# Editing an antibody Fv against the PH domain of phospholipase C delta-4

The target is the PH domain of Xenopus laevis 1-phosphatidylinositol 4,5-bisphosphate phosphodiesterase delta-4.

Target sequence: QLMQAGSPMRKVKSRSWKKQRYFKLQEDCMTIWYNSKKTGNTKSTFSISDIETVREGHQSEVLQSIAEEFKPELCFTIVFHGRRANLDLVANTPEEAQCWIQGLEKLIE

Starting Fv, numbered sequentially along each chain: VH: QVQLQQWGAGLLKPSETLSLTCAVYGGSFSGYLWSWIRQPPGKGLEWIGEIYSTGRTNYNPSLKSRVTMSVDTSKNQFSLKVSSVTAADTAVYFCARLDFSKEISEVWGKGTTVTVSS VL: QSVLTQPPSASGTPGQRVSISCSGSSSNTFSRNVWWYQQLPGTAPKLLIFDNKNRPSGVPDRFSGSKSGTSASLAISGLRSEDEADYYCAARERGGGYMVFGTGTKVTVL

Predicted complex (target, then binder):
């Protein structure tokens, strides 16, 4: 429900690169899109089938590097199959983080 | 390659404080979580806790009241203290970086045997 | 407090397949990702499996992991005498919380 409505979350690439993006599960329940730039209509998508697993907390080098800024209950990582880079995210509330984590886990099944 | 070397006193009397140190070589200390794990003789592994290079800690709730961890970033070291020890604290103590991901490889120290005499 | 339960022992003859289960309670207490460790006598644990099914470089493919619902499993195919060791699963409690090791399984090669 929340995932289809969409959530603003921070996409994190480094200590100095943390950008708010809007993430939304599409009506097909198979595709997630997010805006890839703050001001444009540029969109990025990935399929649920691309996701290998979801890790909660500070379970990536990137998220460990910002651990003093953001508590683990806000943080999670989407790990993709193959060589595709992780998507490291910081939600606004622990409840939103858990909704996305558990929702993605269910969809991957 | 990251290597961990650990040391500390191996024989203690009841009520003393256990103190162990782990030094990180061959890699970055900052930006990682550093862990202590113990194993009583003939028994399983017990996670004691973890510390960030900044000093933030996360402790096993069953041990939290007696455990203190610290970092010395100038030496790339992190330390464990366990107060008021009893025979139940007799174990091999390991330091480690536990997380494994596409970017992080896991590494363990060799262990330090700590015996609490009667 | 939270426990990951494993059988205390498992055994097989060389060449056989041995499986070890790892389960939490029926509640959603643990994150879904499970790690598996091998501990040879007198040594530190060695990571065998991360994120339920992935092998670090250098781990033979006869070690495999899987997960179904709340239960995870480690399988050792083509059992060899050097596989005689203790095996532990591990997971974090939900919310980025505490790391918990399983109760441990001693594998004996007959």
């Amino acid at each position: 429900q929340l995932m289809q409505a969409g959530s603003p979350m921070r996409k994190v690439k480094s200590r100095s690169w943390k950008k708010q993006r809007y993430f939304k599960l599409q009506e097909d329940c198979m595709t997630i899109w997010y805006n890839s730039k703050k001001t444009g209509n540029t969109k990025s998508t990935f399929s649920i089938s691309d996701i290998e697993t979801v890790r909660e907390g500070h379970q990536s080098e990137v998220l460990q590097s910002i651990a003093e800024e953001f508590k683990p209950e806000l943080c999670f990582t989407i790990v993709f199959h193959g060589r595709r880079a992780n998507l490291d995210l910081v939600a606004n509330t622990p409840e939103e983080a858990q909704c996305w984590i558990q929702g993605l886990e269910k969809l991957i099944e | 390659q990251v290597q961990l070397q650990q040391w500390g006193a191996g024989l203690l009397k009841p009520s003393e404080t256990l103190s162990l140190t782990c030094a990180v070589y061959g890699g970055s200390f900052s930006g990682y979580l550093w862990s202590w794990i113990r194993q009583p003789p003939g028994k399983g592994l017990e996670w004691i806790g973890e510390i960030y290079s900044t000093g933030r800690t996360n402790y096993n709730p069953s041990l939290k009241s007696r455990v203190t961890m610290s970092v010395d970033t100038s030496k790339n070291q992190f330390s464990l203290k366990v107060s008021s020890v009893t025979a139940a604290d007799t174990a091999v103590y390991f330091c480690a970086r536990l997380d494994f991901s596409k970017e992080i490889s896991e590494v363990w120290g060799k262990g330090t045997t700590v015996t609490v005499s009667s | 407090q939270s426990v990951l339960t494993q059988p205390p022992s498992a055994s097989g003859t060389p060449g056989q397949r041995v499986s070890i289960s790892c389960s939490g309670s029926s509640s959603n207490t643990f994150s879904r990702n499970v790690w598996w460790y091998q501990q040879l006598p007198g040594t530190a644990p060695k990571l065998l499996i991360f994120d339920n099914k992935n092998r670090p470089s250098g781990v033979p493919d006869r070690f495999s992991g899987s997960k179904s619902g709340t239960s995870a499993s480690l399988a050792i195919s083509g059992l060899r005498s050097e596989d005689e060791a203790d095996y532990y699963c591990a997971a974090r409690e939900r919310g980025g919380g505490y790391m918990v090791f399983g109760t441990g399984t001693k594998v004996t090669v007959l």

All structures and binding outcomes here are computed predictions, not laboratory measurements.

## Light-chain glycine 95 to phenylalanine

With phenylalanine at this CDR-L3 position, predicted affinity is far lower than for the starting design. Gly95 hydrogen bonds through its backbone to target Glu56. The ring may not fit there, but the edited Fv cannot be placed reliably, so its contacts are unknown.

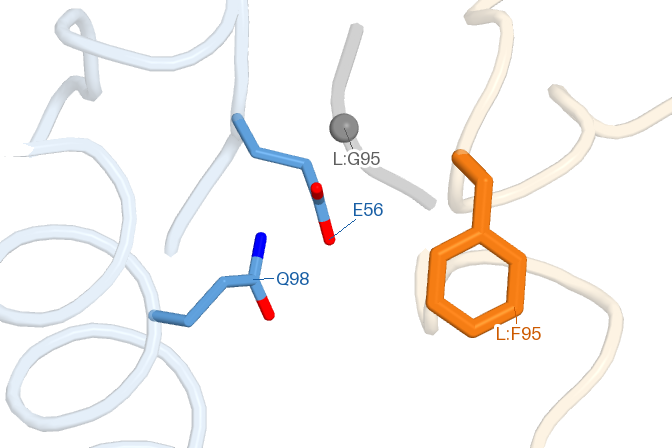
Light-chain glycine 95 (gray) to phenylalanine (orange), overlaid on the earlier pose beside target Glu56 and Gln98 (blue). The close-ups each come from a single predicted structure, whose polar contacts are dashed; a bond that most other predictions lack is treated as absent in the text.

## Light-chain phenylalanine 50 to aspartate

Aspartate at this framework position ranks far worse, leaving the starting design as the incumbent. Phe50 only grazes target Arg55. Although a carboxylate could in principle pair with that arginine, no dependable pose emerges. The faint original contact does not explain so large a loss.

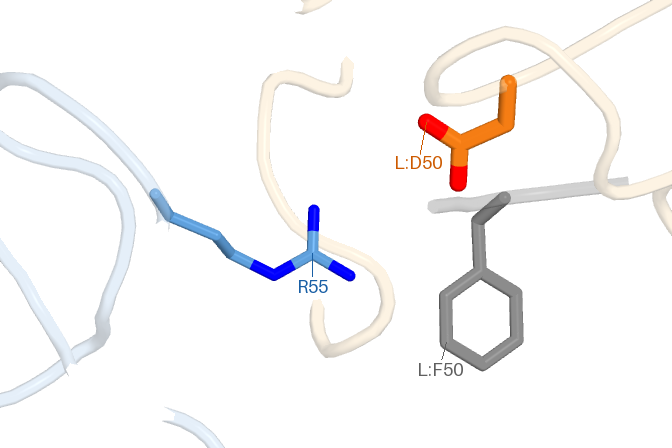
Light-chain phenylalanine 50 to aspartate, with target Arg55.

## Heavy-chain isoleucine 104 to tyrosine

The calculation favors tyrosine at this CDR-H3 position, and the design becomes the incumbent. Ile104 rests against target Glu61, whereas Tyr104 only brushes target Arg55. Heavy-chain Leu33 and Thr54 also lose their packing against target Gln64 and Glu68, respectively. These changes offer no clear reason for the gain.

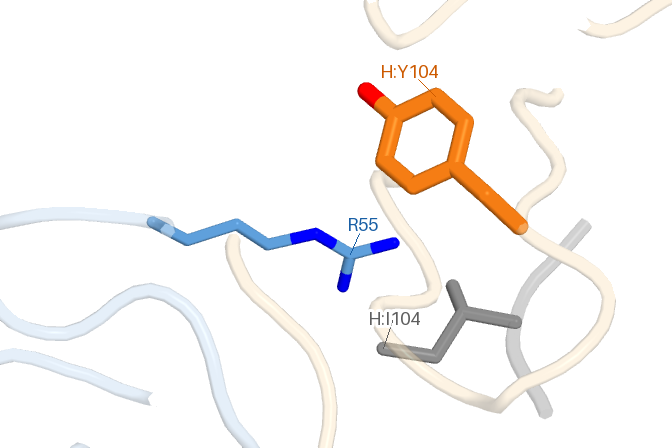
Heavy-chain isoleucine 104 to tyrosine near target Arg55, with the earlier binder overlaid on the new pose.

## Light-chain glycine 95 to phenylalanine, alongside heavy-chain Tyr104

Repeated on the new incumbent, the phenylalanine edit is strongly disfavored. Gly95 now lightly touches target Glu56, Pro72, Glu73 and Gln98, and its replacement again leaves the pose uncertain. The two results suggest that the loop needs glycine's small size or backbone freedom.

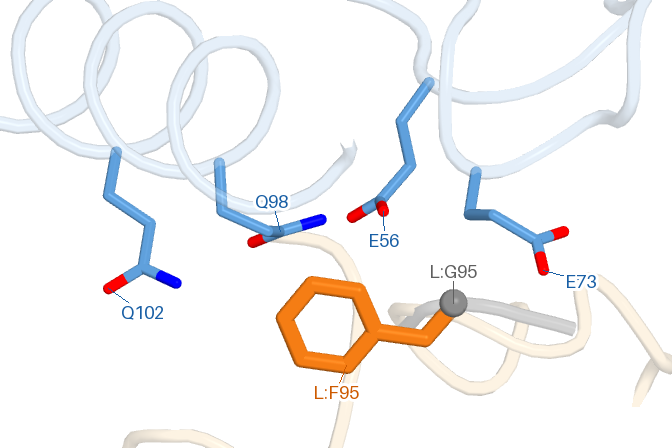
Light-chain glycine 95 to phenylalanine, overlaid on the earlier pose with target Glu56, Glu73, Gln98 and Gln102.

## Heavy-chain lysine 102 to glycine

Removing this CDR-H3 side chain makes predicted affinity far lower. Lys102 hydrogen bonds to the backbone of target Phe80, Gly82 and Arg84, while the glycine design yields no trustworthy pose. Lysine's ammonium group suits a cluster of backbone carbonyls, so it probably serves as an anchor.

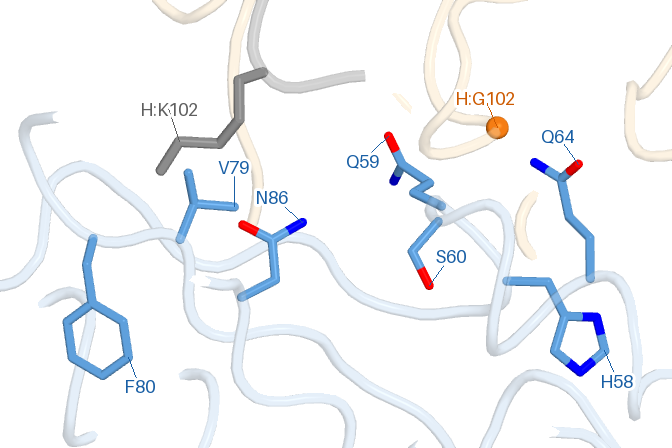
Heavy-chain lysine 102 to glycine, overlaid on the earlier pose among target residues including Gln59, Val79, Phe80 and Asn86.

## Light-chain serine 31 to histidine

The design with histidine in CDR-L1 ranks worse. Ser31 both touches target Glu56 and hydrogen bonds to it; His31 keeps the touch but loses the bond. A small hydroxyl seems better placed than an imidazole ring to meet this carboxylate.

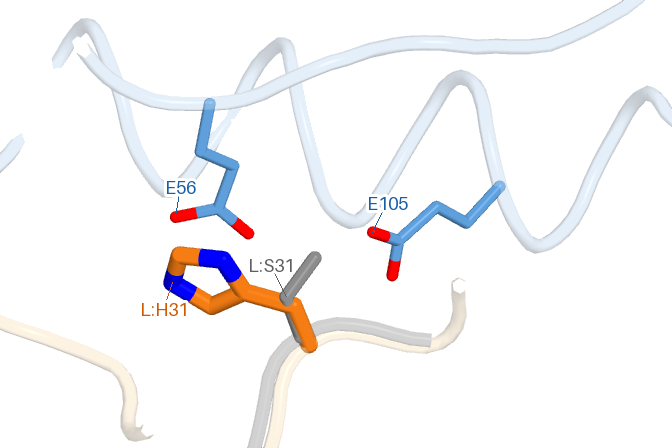
Light-chain serine 31 to histidine, with target Glu56 and Glu105.

## Heavy-chain tyrosine 104 to isoleucine and light-chain asparagine 54 to histidine

Restoring isoleucine while placing histidine in CDR-L2 ranks far worse. Heavy-chain Ile104 again meets target Glu61, and light-chain His54 preserves the hydrogen bond to target Glu52 while adding packing.

Elsewhere, heavy-chain Glu103 approaches the like-charged target Glu61. Heavy-chain Lys102 loses its bond to target Arg84, and light-chain Ser31 its bond to target Glu56. Undoing an earlier gain probably contributes, but the histidine's share is unknown.

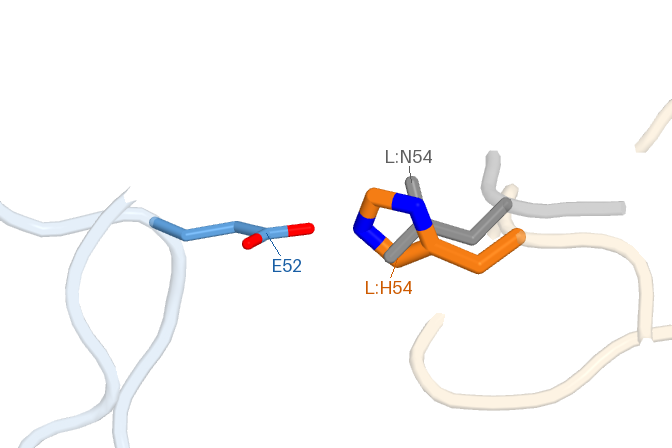
Light-chain asparagine 54 to histidine, with target Glu52.

## Heavy-chain arginine 56 to tyrosine

Predicted affinity is higher with tyrosine at this CDR-H2 position, and the edit joins heavy-chain Tyr104 in the incumbent. Arg56 hydrogen bonds to the backbone of target Ala67, whereas Tyr56 lies against target His58 and Ala67. An aromatic ring plausibly covers their imidazole and methyl groups better than a flexible, charged side chain does.

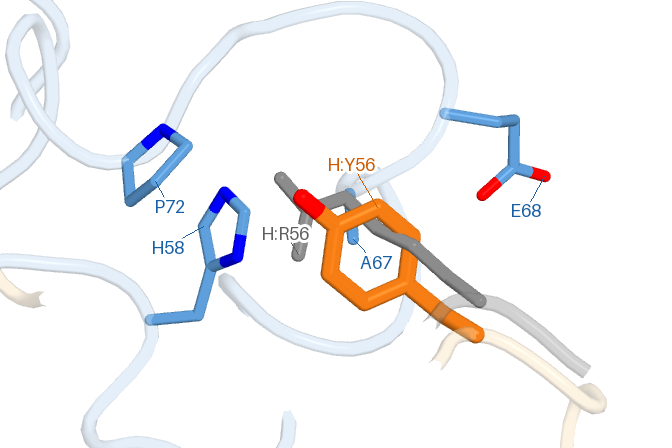
Heavy-chain arginine 56 to tyrosine, with target His58, Ala67, Glu68 and Pro72.

## Heavy-chain tyrosine 32 to histidine and light-chain asparagine 33 to threonine

Together, the histidine and threonine leave predicted affinity essentially unchanged, and neither is kept. Heavy-chain His32 skims target Gln64 just as tyrosine does. Light-chain Thr33 reproduces asparagine's hydrogen bonds to target Thr53 and the Val54 backbone, which may explain the tie. Nearby, light-chain Asn52 gains a bond to target Thr53, while light-chain Ser31 loses its bond to target Glu56.

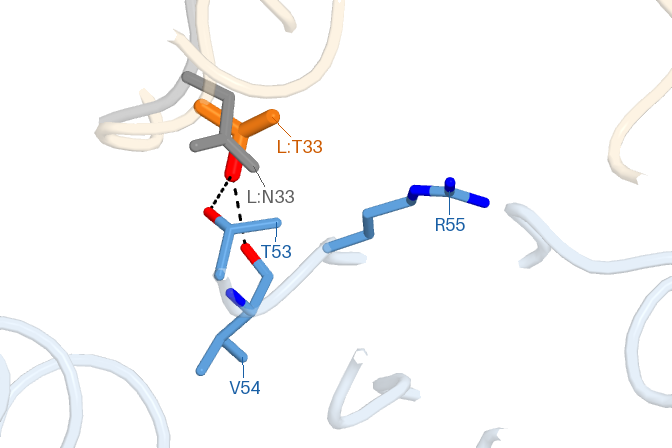
Light-chain asparagine 33 to threonine, with target Thr53, Val54 and Arg55.

## Heavy-chain tyrosine 56 to arginine and tyrosine 104 to leucine

The calculation disfavors this pairing of arginine and leucine. Arg56 scarcely reaches target Ala67 and Glu68, giving up the ring's packing against His58 and Ala67. Leu104, like isoleucine, settles against target Glu61, and the hydrogen bonds from heavy-chain Lys102 to target Arg84 and light-chain Ser31 to target Glu56 again disappear. Both edits remove a favored tyrosine, so either could contribute.

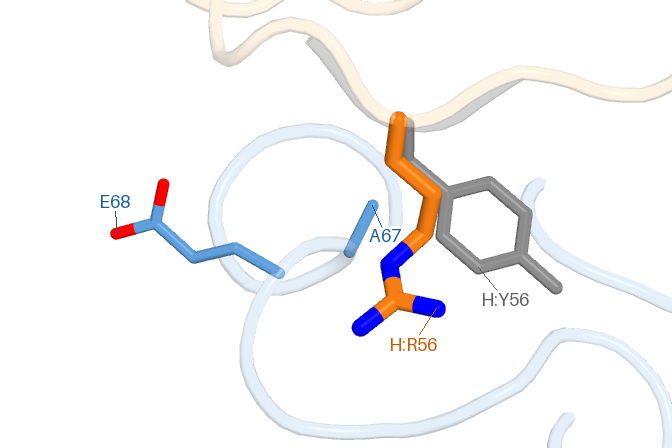
Heavy-chain tyrosine 56 to arginine near target Ala67 and Glu68, with the earlier binder overlaid on the new pose.

## Heavy-chain tyrosine 52 to asparagine and light-chain asparagine 28 to tyrosine

This design ranks better, and both edits pass into the incumbent. Heavy-chain Tyr52 hydrogen bonds to target His58 and contacts His58, Gln64 and Ala67; the smaller Asn52 bonds to the Gln64 backbone instead. Light-chain position 28 trades a hydrogen bond to target Gln102 for packing against it.

Heavy-chain Thr54 also gains a bond to target Glu68, while heavy-chain Leu33 and light-chain Arg92 come to rest on target Gln64 and Gln59, respectively. This comparison alone cannot divide the credit.

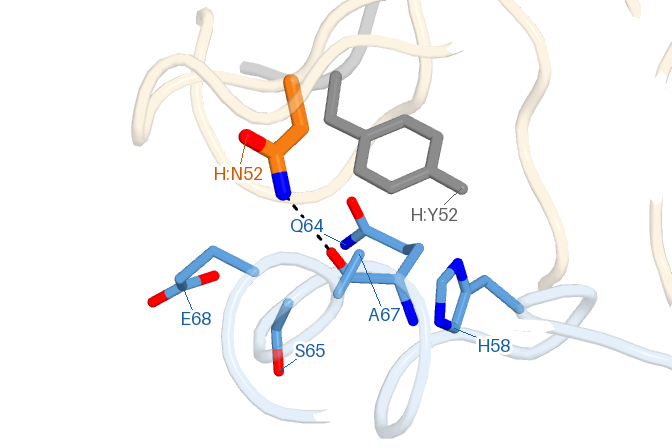
Heavy-chain tyrosine 52 to asparagine, with target His58, Gln64, Ser65, Ala67 and Glu68.

## Light-chain tyrosine 28 to asparagine

Returning to asparagine ranks about the same, so the incumbent keeps Tyr28. Packing against target Gln102 fades to a marginal contact, while heavy-chain Tyr32 and Leu33 gain hydrogen bonds to target Glu61 and Gln64, respectively.

The reversion isolates heavy-chain Asn52 as the likely source of the preceding gain. Its compact amide may let CDR-H2 sit better against the target helix.

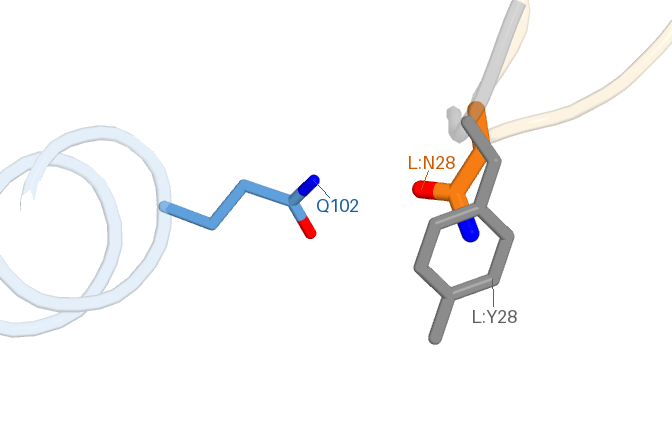
Light-chain tyrosine 28 to asparagine, with target Gln102.

## Heavy-chain tyrosine 56 to arginine and phenylalanine 100 to glutamine

Replacing both rings gives far lower predicted affinity. Tyr56 covers target His58, Ala67 and Glu68, and Phe100 covers target Gln59 and Ser60. In the shifted pose, Arg56 lies along target Gln64 and Ser65 and forms a salt bridge with Glu68, but also nears the positive Arg15. Gln100 bonds through its backbone to target Arg55.

Heavy-chain Asn52 and Thr54 lose their bonds to the target helix. The new polar contacts apparently cannot repay these losses, though neither edit can be blamed alone.

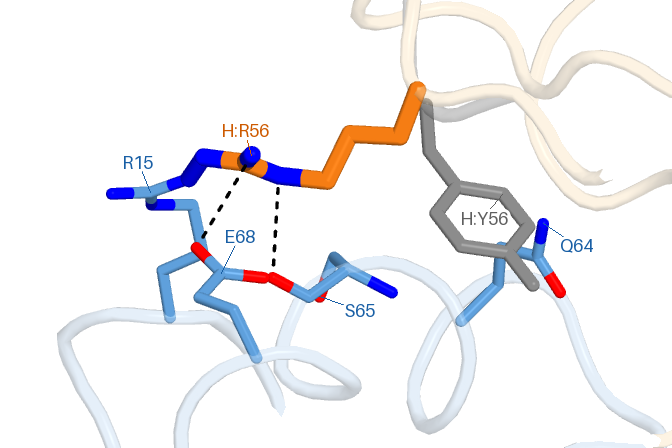
Heavy-chain tyrosine 56 to arginine near target Arg15, Gln64, Ser65 and Glu68, with the earlier binder overlaid on the new pose.

## Heavy-chain threonine 54 to proline and light-chain aspartate 51 to leucine

Proline and leucine together are strongly disfavored by the calculation. Heavy-chain Thr54 hydrogen bonds to target Glu68, whereas proline lacks a hydroxyl and makes no consistent contact. Light-chain Leu51 still touches target Thr53 but cannot replace aspartate's salt bridge to Arg55. Each edit deprives a charged target residue of a partner, and either or both may cause the drop.

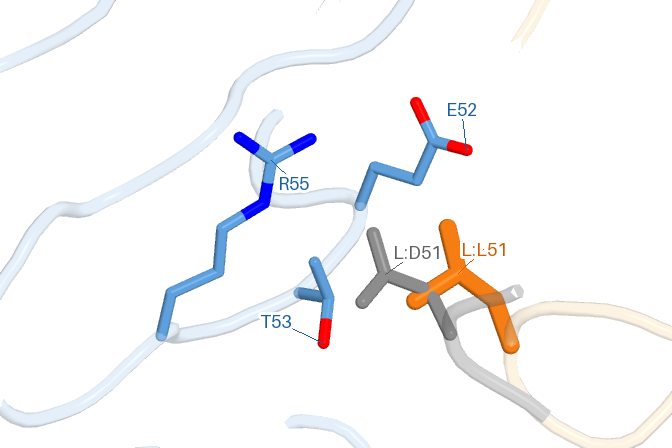
Light-chain aspartate 51 to leucine, with target Glu52, Thr53 and Arg55.

## Light-chain asparagine 33 to aspartate

With aspartate in CDR-L1, the design ranks far worse. Asp33 keeps a hydrogen bond to target Thr53 but loses the one to the Val54 backbone. Asparagine and threonine both make that bond, and both have a side-chain donor that charged aspartate lacks. The position therefore seems to need a neutral donor, and negative charge may also be unwelcome near target Glu56.

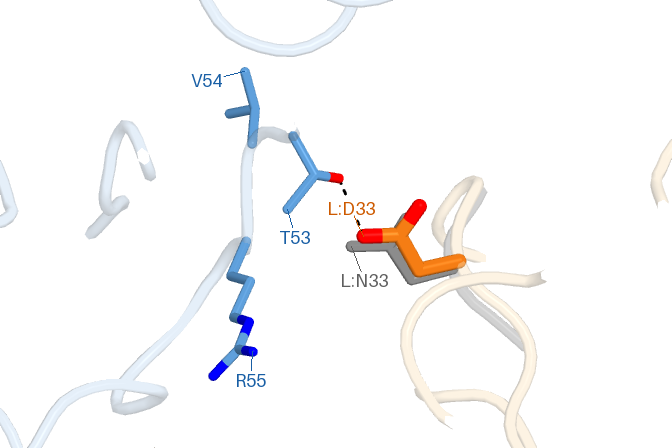
Light-chain asparagine 33 to aspartate, with target Thr53, Val54 and Arg55.

## The resulting design and what the target favors

The best design carries heavy-chain tyrosine 52 to asparagine, arginine 56 to tyrosine and isoleucine 104 to tyrosine, plus light-chain asparagine 28 to tyrosine. It ranks far better than the start, and its interface is confidently predicted.

Final Fv: VH: QVQLQQWGAGLLKPSETLSLTCAVYGGSFSGYLWSWIRQPPGKGLEWIGEINSTGYTNYNPSLKSRVTMSVDTSKNQFSLKVSSVTAADTAVYFCARLDFSKEYSEVWGKGTTVTVSS VL: QSVLTQPPSASGTPGQRVSISCSGSSSYTFSRNVWWYQQLPGTAPKLLIFDNKNRPSGVPDRFSGSKSGTSASLAISGLRSEDEADYYCAARERGGGYMVFGTGTKVTVL

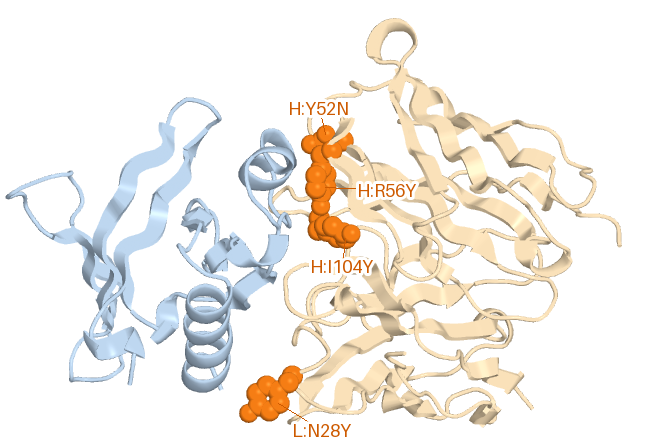
The whole complex, with the target pale blue, the binder pale orange and side chains that differ from the start as orange spheres.

On the heavy chain, the predictions favor an aromatic ring at 56 over target His58 and Ala67, a compact amide at 52 beside the Gln64 backbone, and lysine at 102 reaching the backbone of target Phe80, Gly82 and Arg84. Tyrosine is preferred at 104 for unclear reasons. Heavy-chain Thr54 and Phe100 look worth keeping, although each is changed only in a paired edit.

On the light chain, the predictions favor a small hydroxyl at 31 for target Glu56, a neutral donor at 33 for target Thr53 and Val54, glycine at 95 and phenylalanine at 50. Position 28 accepts asparagine or tyrosine. The model also matches charges: light-chain Asp51 pairs with target Arg55, and the unedited light-chain Arg32 and Arg94 meet the acidic patch of target Glu56, Glu105 and Glu109.

The calculation disfavors bulky rings at light-chain 31 and 95, aspartate at light-chain 33 and 50, arginine at heavy-chain 56, and loss of the heavy-chain Lys102 side chain.